# Nanobody mutations at a loop surface of an Fe2OG dioxygenase domain

The binder, a 118-residue nanobody, covered a patch of loops on an Fe2OG dioxygenase domain-containing protein from Cytophagales, where aliphatic and aromatic side chains lay among charged ones. All structures and binding outcomes were computed rather than measured.

Target sequence: MPRLFPYMHVENFLDEDLSQQLLAYAVNNKDIYTHSLVGKENKINEKVRISHVSRELGPWEKVIQEKVEAFYPQIRQGLGMADFNKRKNFEIELAAHGDGAFFKPHIDMRLGETGDRVISAVYYLHGTPKNFAGGGLKIYPMEIFPGDDQPVVLEPTHNSLAVFQSYVHHEVLPVSCPSGEFQDYRFAINCWIHKA

Starting nanobody: QVKLEESGGGLVQAGGSLRLSCAASGSTRGIVVMGWFRQAPGKEREFVADITWRFGDTYYADSVKGRFTIYRDNYKNTVYLQMNSLKPEDTAVYYCNARIGLDVQDYWGQGTQVTVSS

This is the structural model for those sequences.
């Protein structure tokens, strides 16, 4: 019997006031972002990824962790996962994707440094109106889900949460942001739940 | 359960080459990433290289970049490590490691000895 591999896409994840406070933080702190690091040399590699990221979430790190942790039972149910021993602190990263930004297909956990990531959650933010195109999250099926051979694309709608297991191949499709203005970018808060 | 068996280790002179193999058997449908670690006597196990199963993306430790090449054969559920320009500091037991998507635990092989003489 064909079926899709497990993922979640939750609309209106946070109350609107909180989502707007997070967006304001992301937009108003351009100077906290640095060019993302990927690849074999742990360096900037624009053939693989173009994005800007920050681990400086100020007061919002704790807020995001608490909201995602409260949702963890629903995440387990939606992904079909048994409970596991979680690391107490979640790994949280703010990302900004401007014109031409993308991330080629990858997995969030590798054998080395990222090997303890289990759940990937991505919370999306953008201004109103939305002044970018593209930037969808393309999620690839795994061989272990028979009959499930087509990828899906989740749209990065404001205040939505995408959730998948960190072993799942995915990519960020190219972003088009003609204005080039930072307030018009595609923003995301990445959250990884680690095994202890 | 997945079983990993390494082979191809041995004794070689500095500057020489070896090819390690790791064959996965059992419940292998969900392999996501496989790779190699090594442990020299009295040292902690260290990452060497890995490769993703679907797209074949590779990652290497700095100490082996340009000398070692990891590749896979998905039909045989086997990963290989081609080790060129070997140095005495490459001497270690090399362990295969695999991550299965439905399982949060790692699977390890028993290890294969590589000895590089000067």
């Amino acid at each position: 019997m064909p079926r899709l591999f497990p993922y979640m896409h939750v609309e209106n994840f946070l109350d609107e006031d909180l989502s707007q406070q997070l967006l304001a933080y992301a937009v108003n702190n351009k100077d906290i972002y640095t060019h993302s690091l990927v690849g074999k040399e742990n360096k900037i590699n624009e053939k693989v990824r173009i994005s800007h990221v920050s681990r400086e979430l100020g007061p919002w790190e704790k807020v995001i962790q608490e909201k995602v942790e409260a949702f963890y039972p629903q995440i387990r149910q939606g992904l079909g996962m048994a409970d596991f021993n979680k690391r107490k602190n979640f790994e949280i990263e703010l990302a900004a994707h401007g014109d031409g930004a993308f991330f080629k297909p990858h997995i969030d956990m590798r054998l080395g440094e990222t090997g303890d990531r289990v759940i990937s959650a991505v919370y999306y933010l953008h201004g109103t109106p939305k002044n970018f195109a593209g930037g969808g999250l393309k999620i690839y099926p795994m061989e272990i889900f028979p009959g499930d051979d087509q990828p899906v694309v989740l749209e990065p709608t404001h205040n939505s949460l995408a959730v998948f297991q960190s072993y799942v191949h995915h990519e960020v499709l190219p972003v088009s942001c003609p204005s080039g203005e930072f307030q018009d970018y595609r923003f995301a808060i990445n959250c990884w739940i680690h095994k202890a | 359960q997945v079983k990993l068996e390494e082979s191809g280790g041995g004794l070689v002179q500095a500057g020489g080459s070896l090819r390690l193999s790791c064959a996965a058997s059992g419940s292998t449908r969900g392999i996501v990433v496989m790779g190699w670690f090594r442990q020299a006597p009295g040292k902690e196990r260290e990452f060497v290289a890995d490769i993703t199963w679907r797209f074949g993306d590779t990652y290497y430790a700095d100490s082996v970049k340009g000398r070692f090449t990891i590749y896979r054969d998905n039909y045989k559920n086997t990963v290989y490590l081609q080790m060129n320009s070997l140095k005495p500091e490459d001497t270690a037991v090399y362990y295969c490691n695999a991550r299965i998507g439905l399982d949060v635990q790692d699977y390890w092989g028993q290890g294969t000895q590589v000895t590089v003489s000067s």

Numbering ran sequentially along each chain, without an antibody scheme. Each trial mutated the reference, the best nanobody up to that point, and was compared with it.

## Trial 1: Gly30→Thr

With Gly30→Thr in CDR1, predicted binding held steady. Glycine had grazed the target's Ile144, whereas threonine rested against its Met142. The added contact brought no clear benefit, and the starting design remained the reference.

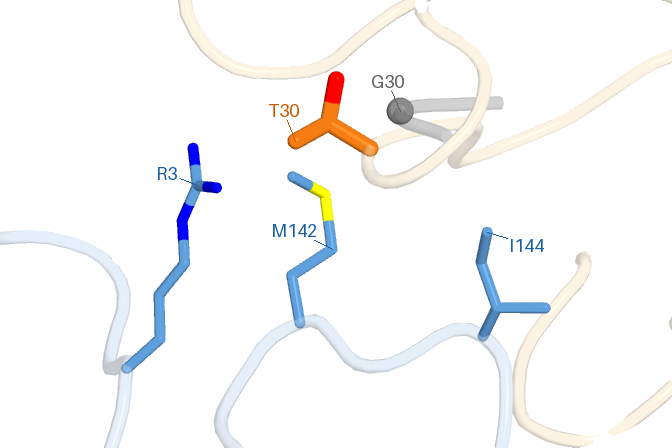
Gly30→Thr with target Met142 and Ile144; close-ups show old side chains in gray, new ones in orange and target residues in blue. Only one of the repeated predictions is pictured each time, with dashes for its possible hydrogen bonds; the description keeps to bonds found in a majority of the models.

## Trial 2: Arg99→Phe

After Arg99→Phe in CDR3, the modelled complex was about as strong as before. Arginine had contacted the target's Met109 and hydrogen-bonded to its Gly115 backbone, but lay near the like-charged Lys195. Phenylalanine met Met109 and Tyr167, while binder Val104 lost its backbone bond to Lys195. Gains and losses may have cancelled, and the reference stood.

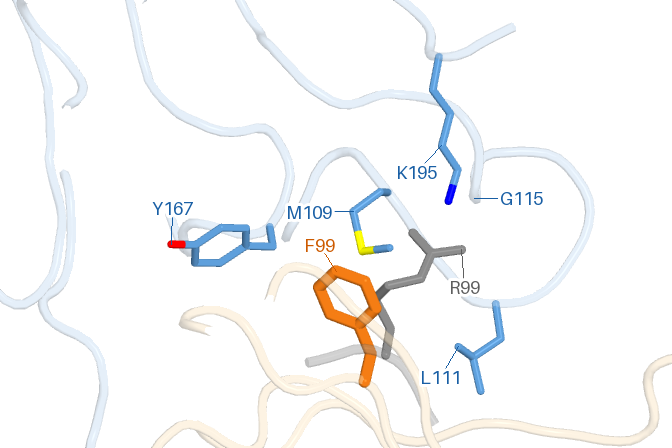
Arg99→Phe with target Met109, Gly115, Tyr167 and Lys195.

## Trial 3: Gly30→Ser and Val33→Trp

In the Gly30→Ser, Val33→Trp variant, predicted recognition was far poorer, and both CDR1 mutations were dropped. Serine only skimmed the target. Tryptophan kept valine's contact with target Leu111 but exchanged Ile107 for Met109, and binder Asp50 lost its hydrogen bond to the Leu111 backbone. The bulky indole may have displaced this loop, although it was not tested alone.

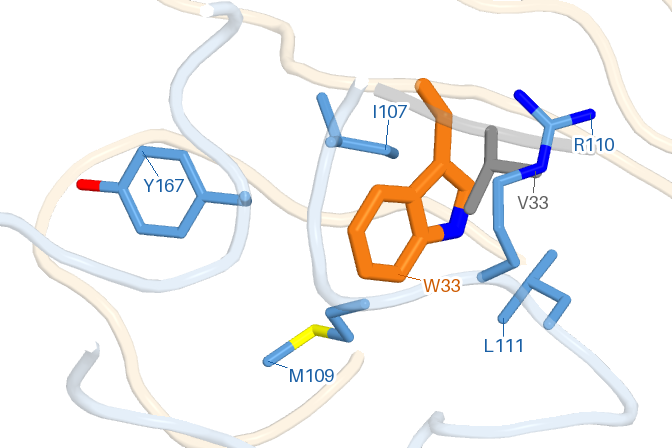
Val33→Trp with target Ile107, Met109 and Leu111.

## Trial 4: Arg54→Trp

Carrying Arg54→Trp in CDR2, the binder was predicted to perform like the reference. Arginine had lain against the target's Tyr140 and His169 and bonded to its Pro141 backbone. Tryptophan bonded to the Met142 backbone and touched Glu143 and His169. Either long hydrogen-bond donor apparently suited the site, and arginine stayed.

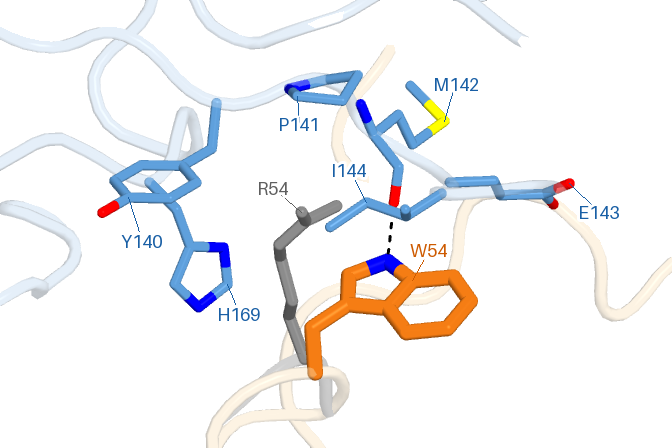
Arg54→Trp with target Tyr140, Pro141, Met142, Glu143 and His169.

## Trial 5: Gly30→Ser and Arg99→Phe

Computed binding strength for Gly30→Ser with Arg99→Phe seemed level with the reference, which was retained. Serine brushed the target's Met142, and phenylalanine again replaced the Gly115 hydrogen bond with packing against Tyr167. Serine thus added little to the phenylalanine of trial 2.

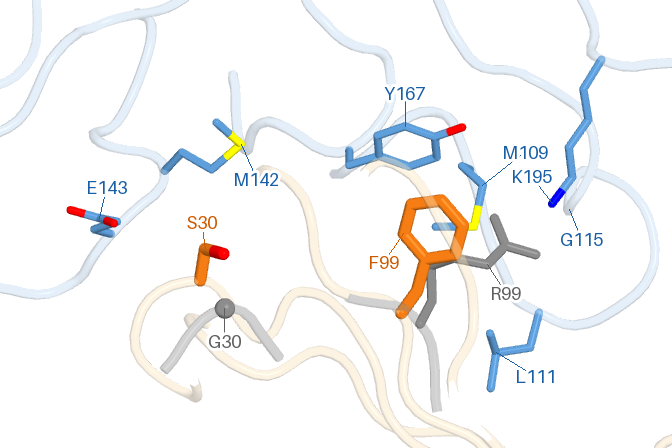
Arg99→Phe and Gly30→Ser with target Met109, Gly115, Met142 and Tyr167.

## Trial 6: Gly101→Ala

With Gly101→Ala in CDR3, predicted binding rose, and this variant became the reference. Glycine had only grazed the target's Gln165 and Tyr167. Alanine settled against Tyr167, which also gained a hydrogen bond to the backbone of binder Leu102. The methyl group probably filled a small gap while restraining the loop.

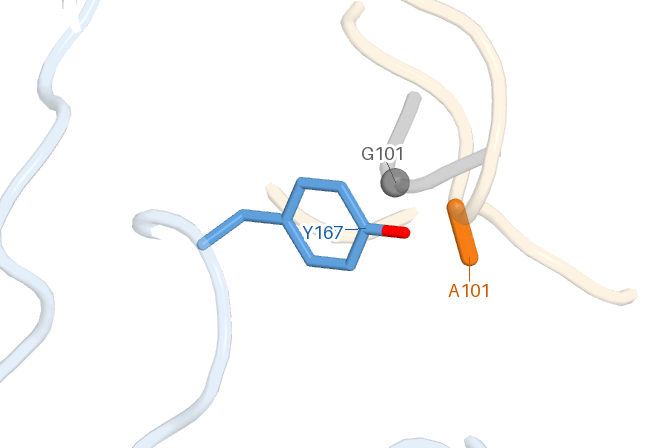
Gly101→Ala with target Tyr167.

## Trial 7: Gly30→Ser, Arg99→Phe and Asp106→His

Owing to Gly30→Ser, Arg99→Phe and Asp106→His together, the modelled complex strengthened, and all three were carried forward. Serine lay more closely against the target's Ile144, and phenylalanine against Met109 and Tyr167. In CDR3, His106 gave up aspartate's salt bridge to target Lys195 and only skimmed Leu111, while binder Leu102 and Val104 lost backbone hydrogen bonds.

The first two mutations had been neutral in trial 5, so the gain could have come from histidine or from their pairing with Ala101. The contacts did not settle this.

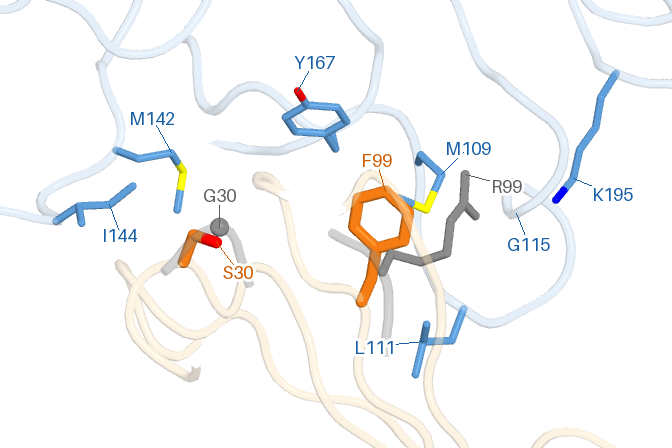
Arg99→Phe and Gly30→Ser with target Met109, Ile144, Tyr167 and Lys195.

## Trial 8: Asp103→Gly and Val104→Ala

In the Asp103→Gly, Val104→Ala variant, predicted recognition improved, making it the new reference. CDR3 position 103 had no persistent target contact before or after, and position 104 stayed at the fringe of the target's Tyr167. Smaller side chains may have eased the loop's conformation, but the contacts offered no explanation.

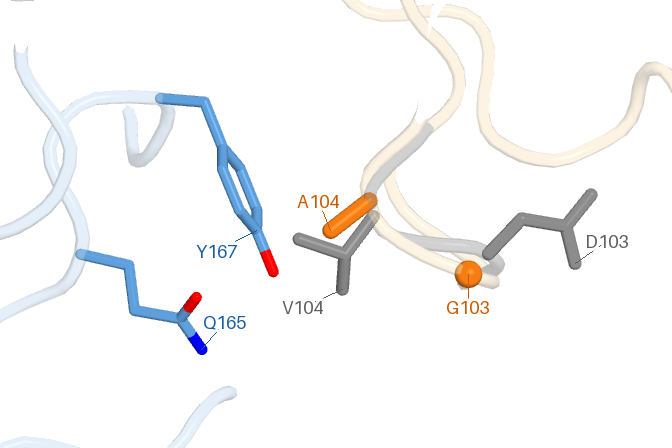
Val104→Ala and Asp103→Gly with target Gln165 and Tyr167.

## Trial 9: Leu102→Lys

With Leu102→Lys in CDR3, the binder was expected to perform like the reference, and leucine was kept. Leucine had rested on the target's Ile144, whereas lysine merely brushed its Leu4. That hydrophobic contact therefore appeared dispensable.

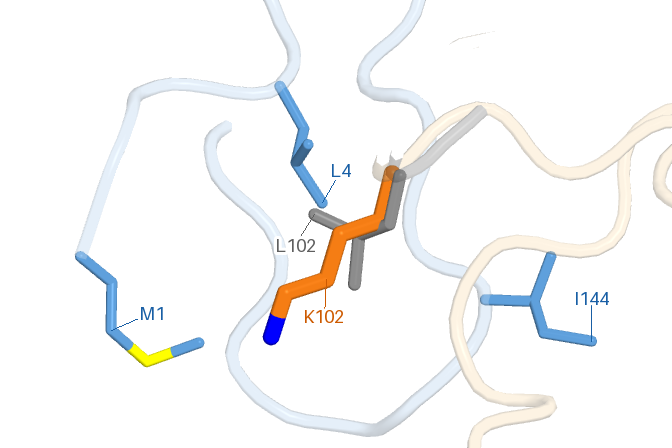
Leu102→Lys with target Leu4 and Ile144.

## Trial 10: Phe55→His, Asn97→Val and Phe99→Arg

Computed binding strength for Phe55→His, Asn97→Val and Phe99→Arg combined was far lower, and the set was discarded. In CDR2, histidine hydrogen-bonded to the target's His169 but lost phenylalanine's packing against Pro105 and Tyr140. In CDR3, valine touched target Leu111 as asparagine had, while arginine traded Tyr167 for backbone bonds to Gly115 and Arg117. New polar contacts seemingly failed to replace aromatic packing, though no mutation was isolated.

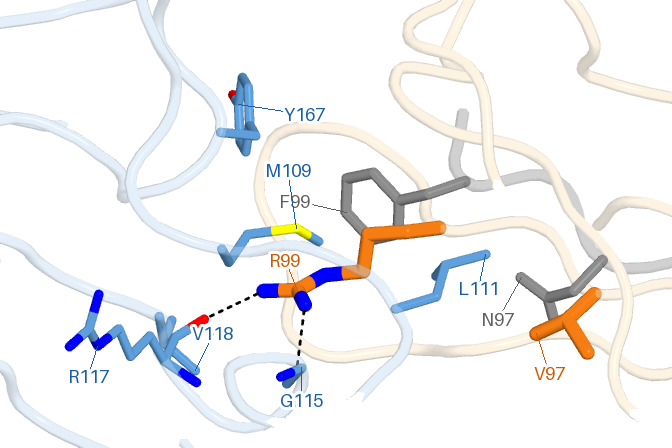
Phe99→Arg and Asn97→Val with target Met109, Leu111, Gly115, Arg117 and Tyr167.

## Trial 11: Asp57→Asn

With Asp57→Asn in CDR2, predicted binding held steady, leaving the reference unchanged. Both residues made a backbone hydrogen bond to the target's Arg110, which suggested that side-chain charge mattered little here.

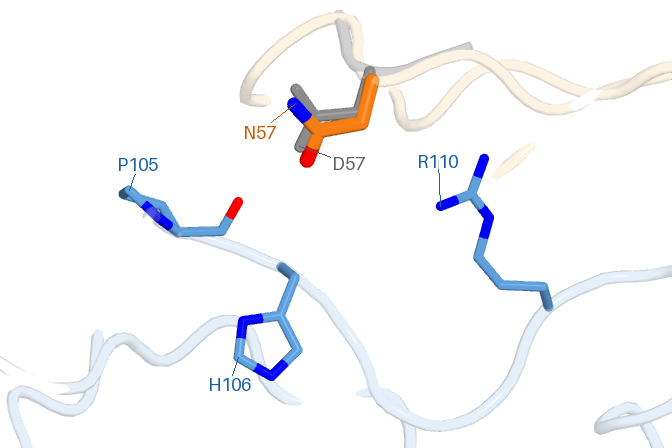
Asp57→Asn with target Pro105, His106 and Arg110.

## Trial 12: Phe99→Leu and Ala101→Pro

Owing to Phe99→Leu with Ala101→Pro, the modelled complex weakened sharply, and neither was kept. Leucine retained the target's Met109 but not Tyr167, while proline preserved alanine's contacts with Met142 and Tyr167. Binder Arg29 lost its hydrogen bond to the target's Ile144 backbone. The missing aromatic ring, proline's backbone constraint or both could have been responsible.

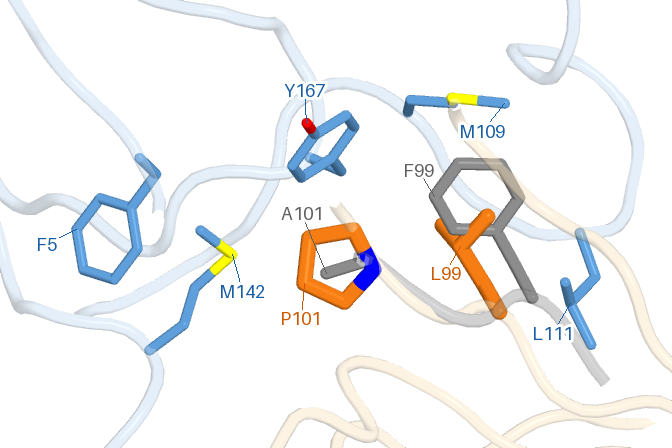
Ala101→Pro and Phe99→Leu with target Met109, Met142 and Tyr167.

## Trial 13: Ile31→Leu and Phe99→Met

In the Ile31→Leu, Phe99→Met variant, predicted recognition was poorer, and the reference stood. CDR1 position 31 grazed the target's Met142 with either side chain. Methionine kept phenylalanine's contact with target Met109 but lost Tyr167, the likelier cause of the decline, although the mutations were not separated.

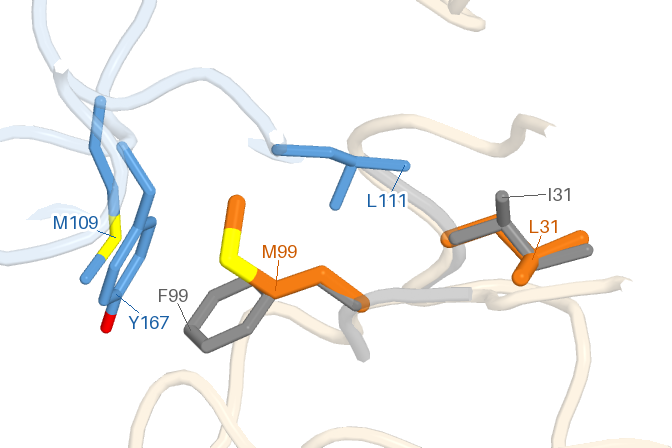
Phe99→Met and Ile31→Leu with target Met109 and Tyr167.

## Trial 14: Phe99→Lys and Ala101→Gly

Bearing Phe99→Lys and Ala101→Gly, the binder was predicted to fall far short of the reference, and both were rejected. Lysine touched the target's Met109 and Leu111 and bonded to its Gly115 backbone, but left Tyr167. Glycine lost Met142 and only skimmed Tyr167, and binder Arg29 again lost its bond to Ile144. Withdrawing both side chains from the tyrosine plausibly loosened the interface.

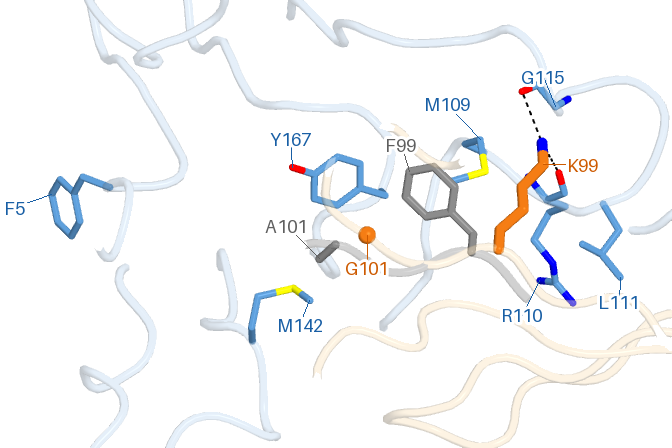
Phe99→Lys and Ala101→Gly with target Met109, Leu111, Gly115, Met142 and Tyr167.

## Trial 15: Gly35→Arg

Computed binding strength for Gly35→Arg in CDR1 was far lower, and glycine stayed. Arginine pressed against the target's Leu111, which glycine had scarcely reached. Binder Val33 lost contact with that leucine, and binder Asp50 lost its bond to the Leu111 backbone and its packing against Arg110. The large, charged side chain probably crowded the leucine's pocket.

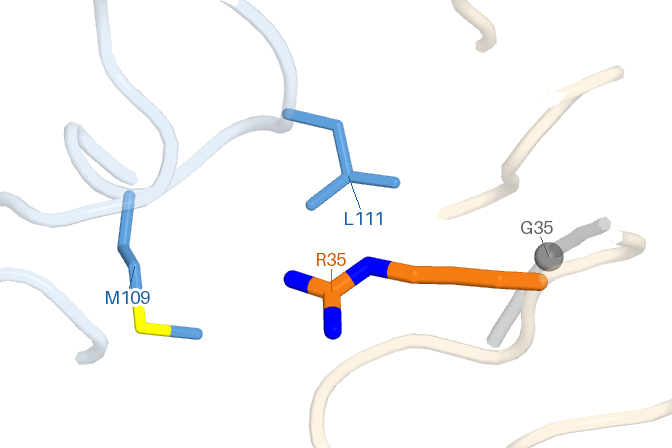
Gly35→Arg with target Met109 and Leu111.

## Trial 16: Asp50→Gly, Arg54→Lys and Phe55→Gly

With Asp50→Gly, Arg54→Lys and Phe55→Gly in CDR2, predicted binding dropped steeply, and the variant was discarded. No reliable binding geometry emerged, so new contacts could not be assigned. The glycines removed a salt bridge to the target's Arg110, a bond to its Leu111 backbone and aromatic packing against Pro105, Tyr140 and His169. Each mutation's share of the loss remained unknown.

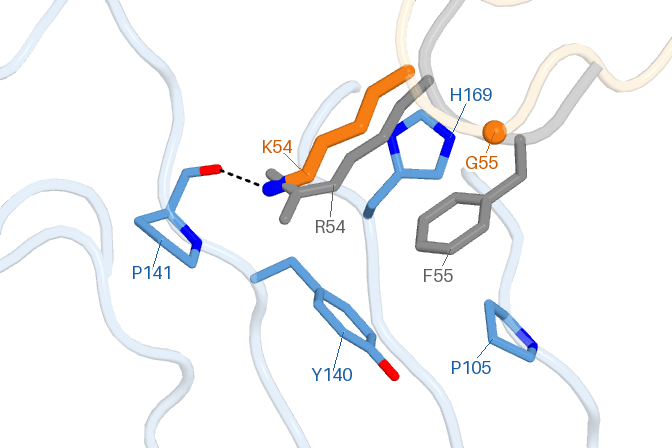
Arg54→Lys and Phe55→Gly with target Pro105, Tyr140, Pro141 and His169.

## Trial 17: Ser30→Asn, Ile51→Gln and Asp57→Glu

After Ser30→Asn, Ile51→Gln and Asp57→Glu, the modelled complex was about as strong as before, and none was adopted. Asparagine kept serine's contact with the target's Ile144, while glutamine in CDR2 lost isoleucine's marginal contact with Arg110. Glutamate preserved the backbone bond to Arg110 and added a hydrogen bond to target His169, without evident net gain.

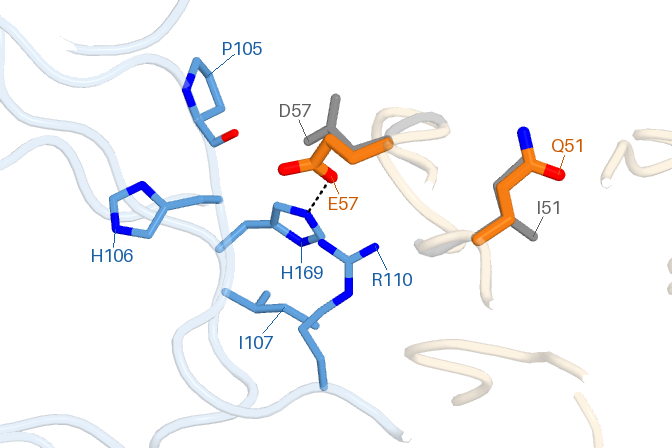
Asp57→Glu and Ile51→Gln with target Arg110 and His169.

## Final design

The best design came from trial 8 and carried Gly30→Ser, Arg99→Phe, Gly101→Ala, Asp103→Gly, Val104→Ala and Asp106→His. It was predicted to bind far better than the starting nanobody, with a confidently modelled interface.

Final nanobody: QVKLEESGGGLVQAGGSLRLSCAASGSTRSIVVMGWFRQAPGKEREFVADITWRFGDTYYADSVKGRFTIYRDNYKNTVYLQMNSLKPEDTAVYYCNAFIALGAQHYWGQGTQVTVSS

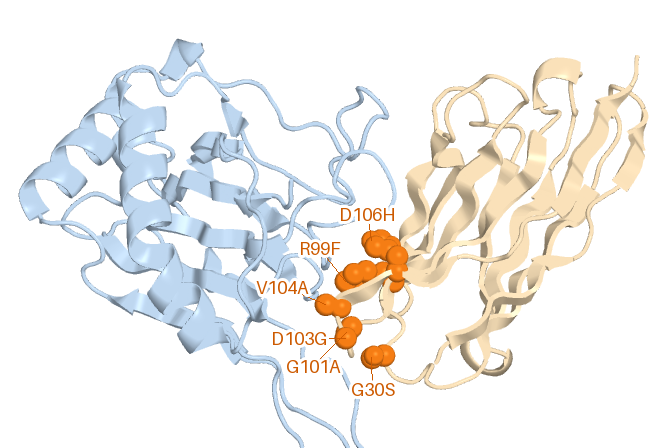
The final complex, with the target in pale blue, the binder in pale orange and side chains differing from the start as orange spheres.

## What the target wanted from a binder

The predictions favored a snug pocket for the target's Leu111, lined by binder Val33, Phe37, Phe47 and Asn97, with Gly35 leaving room. Beside it, the acidic binder Asp50 paired with target Arg110 and bonded to the Leu111 backbone. The favored designs also placed a long hydrogen-bond donor at position 54 and a nonpolar aromatic ring at 55, both near the target's His169.

Against the target's Tyr167, the models preferred alanine to glycine at 101 and, in the later designs, phenylalanine at 99. Small residues at 103 and 104 helped as a pair, whereas positions 30, 57 and 102 tolerated the substitutions tried. The predictions argued against bulk at 35 and probably 33, against stripping CDR2 of its acidic and aromatic side chains, and against giving up established aromatic packing for extra hydrogen bonds.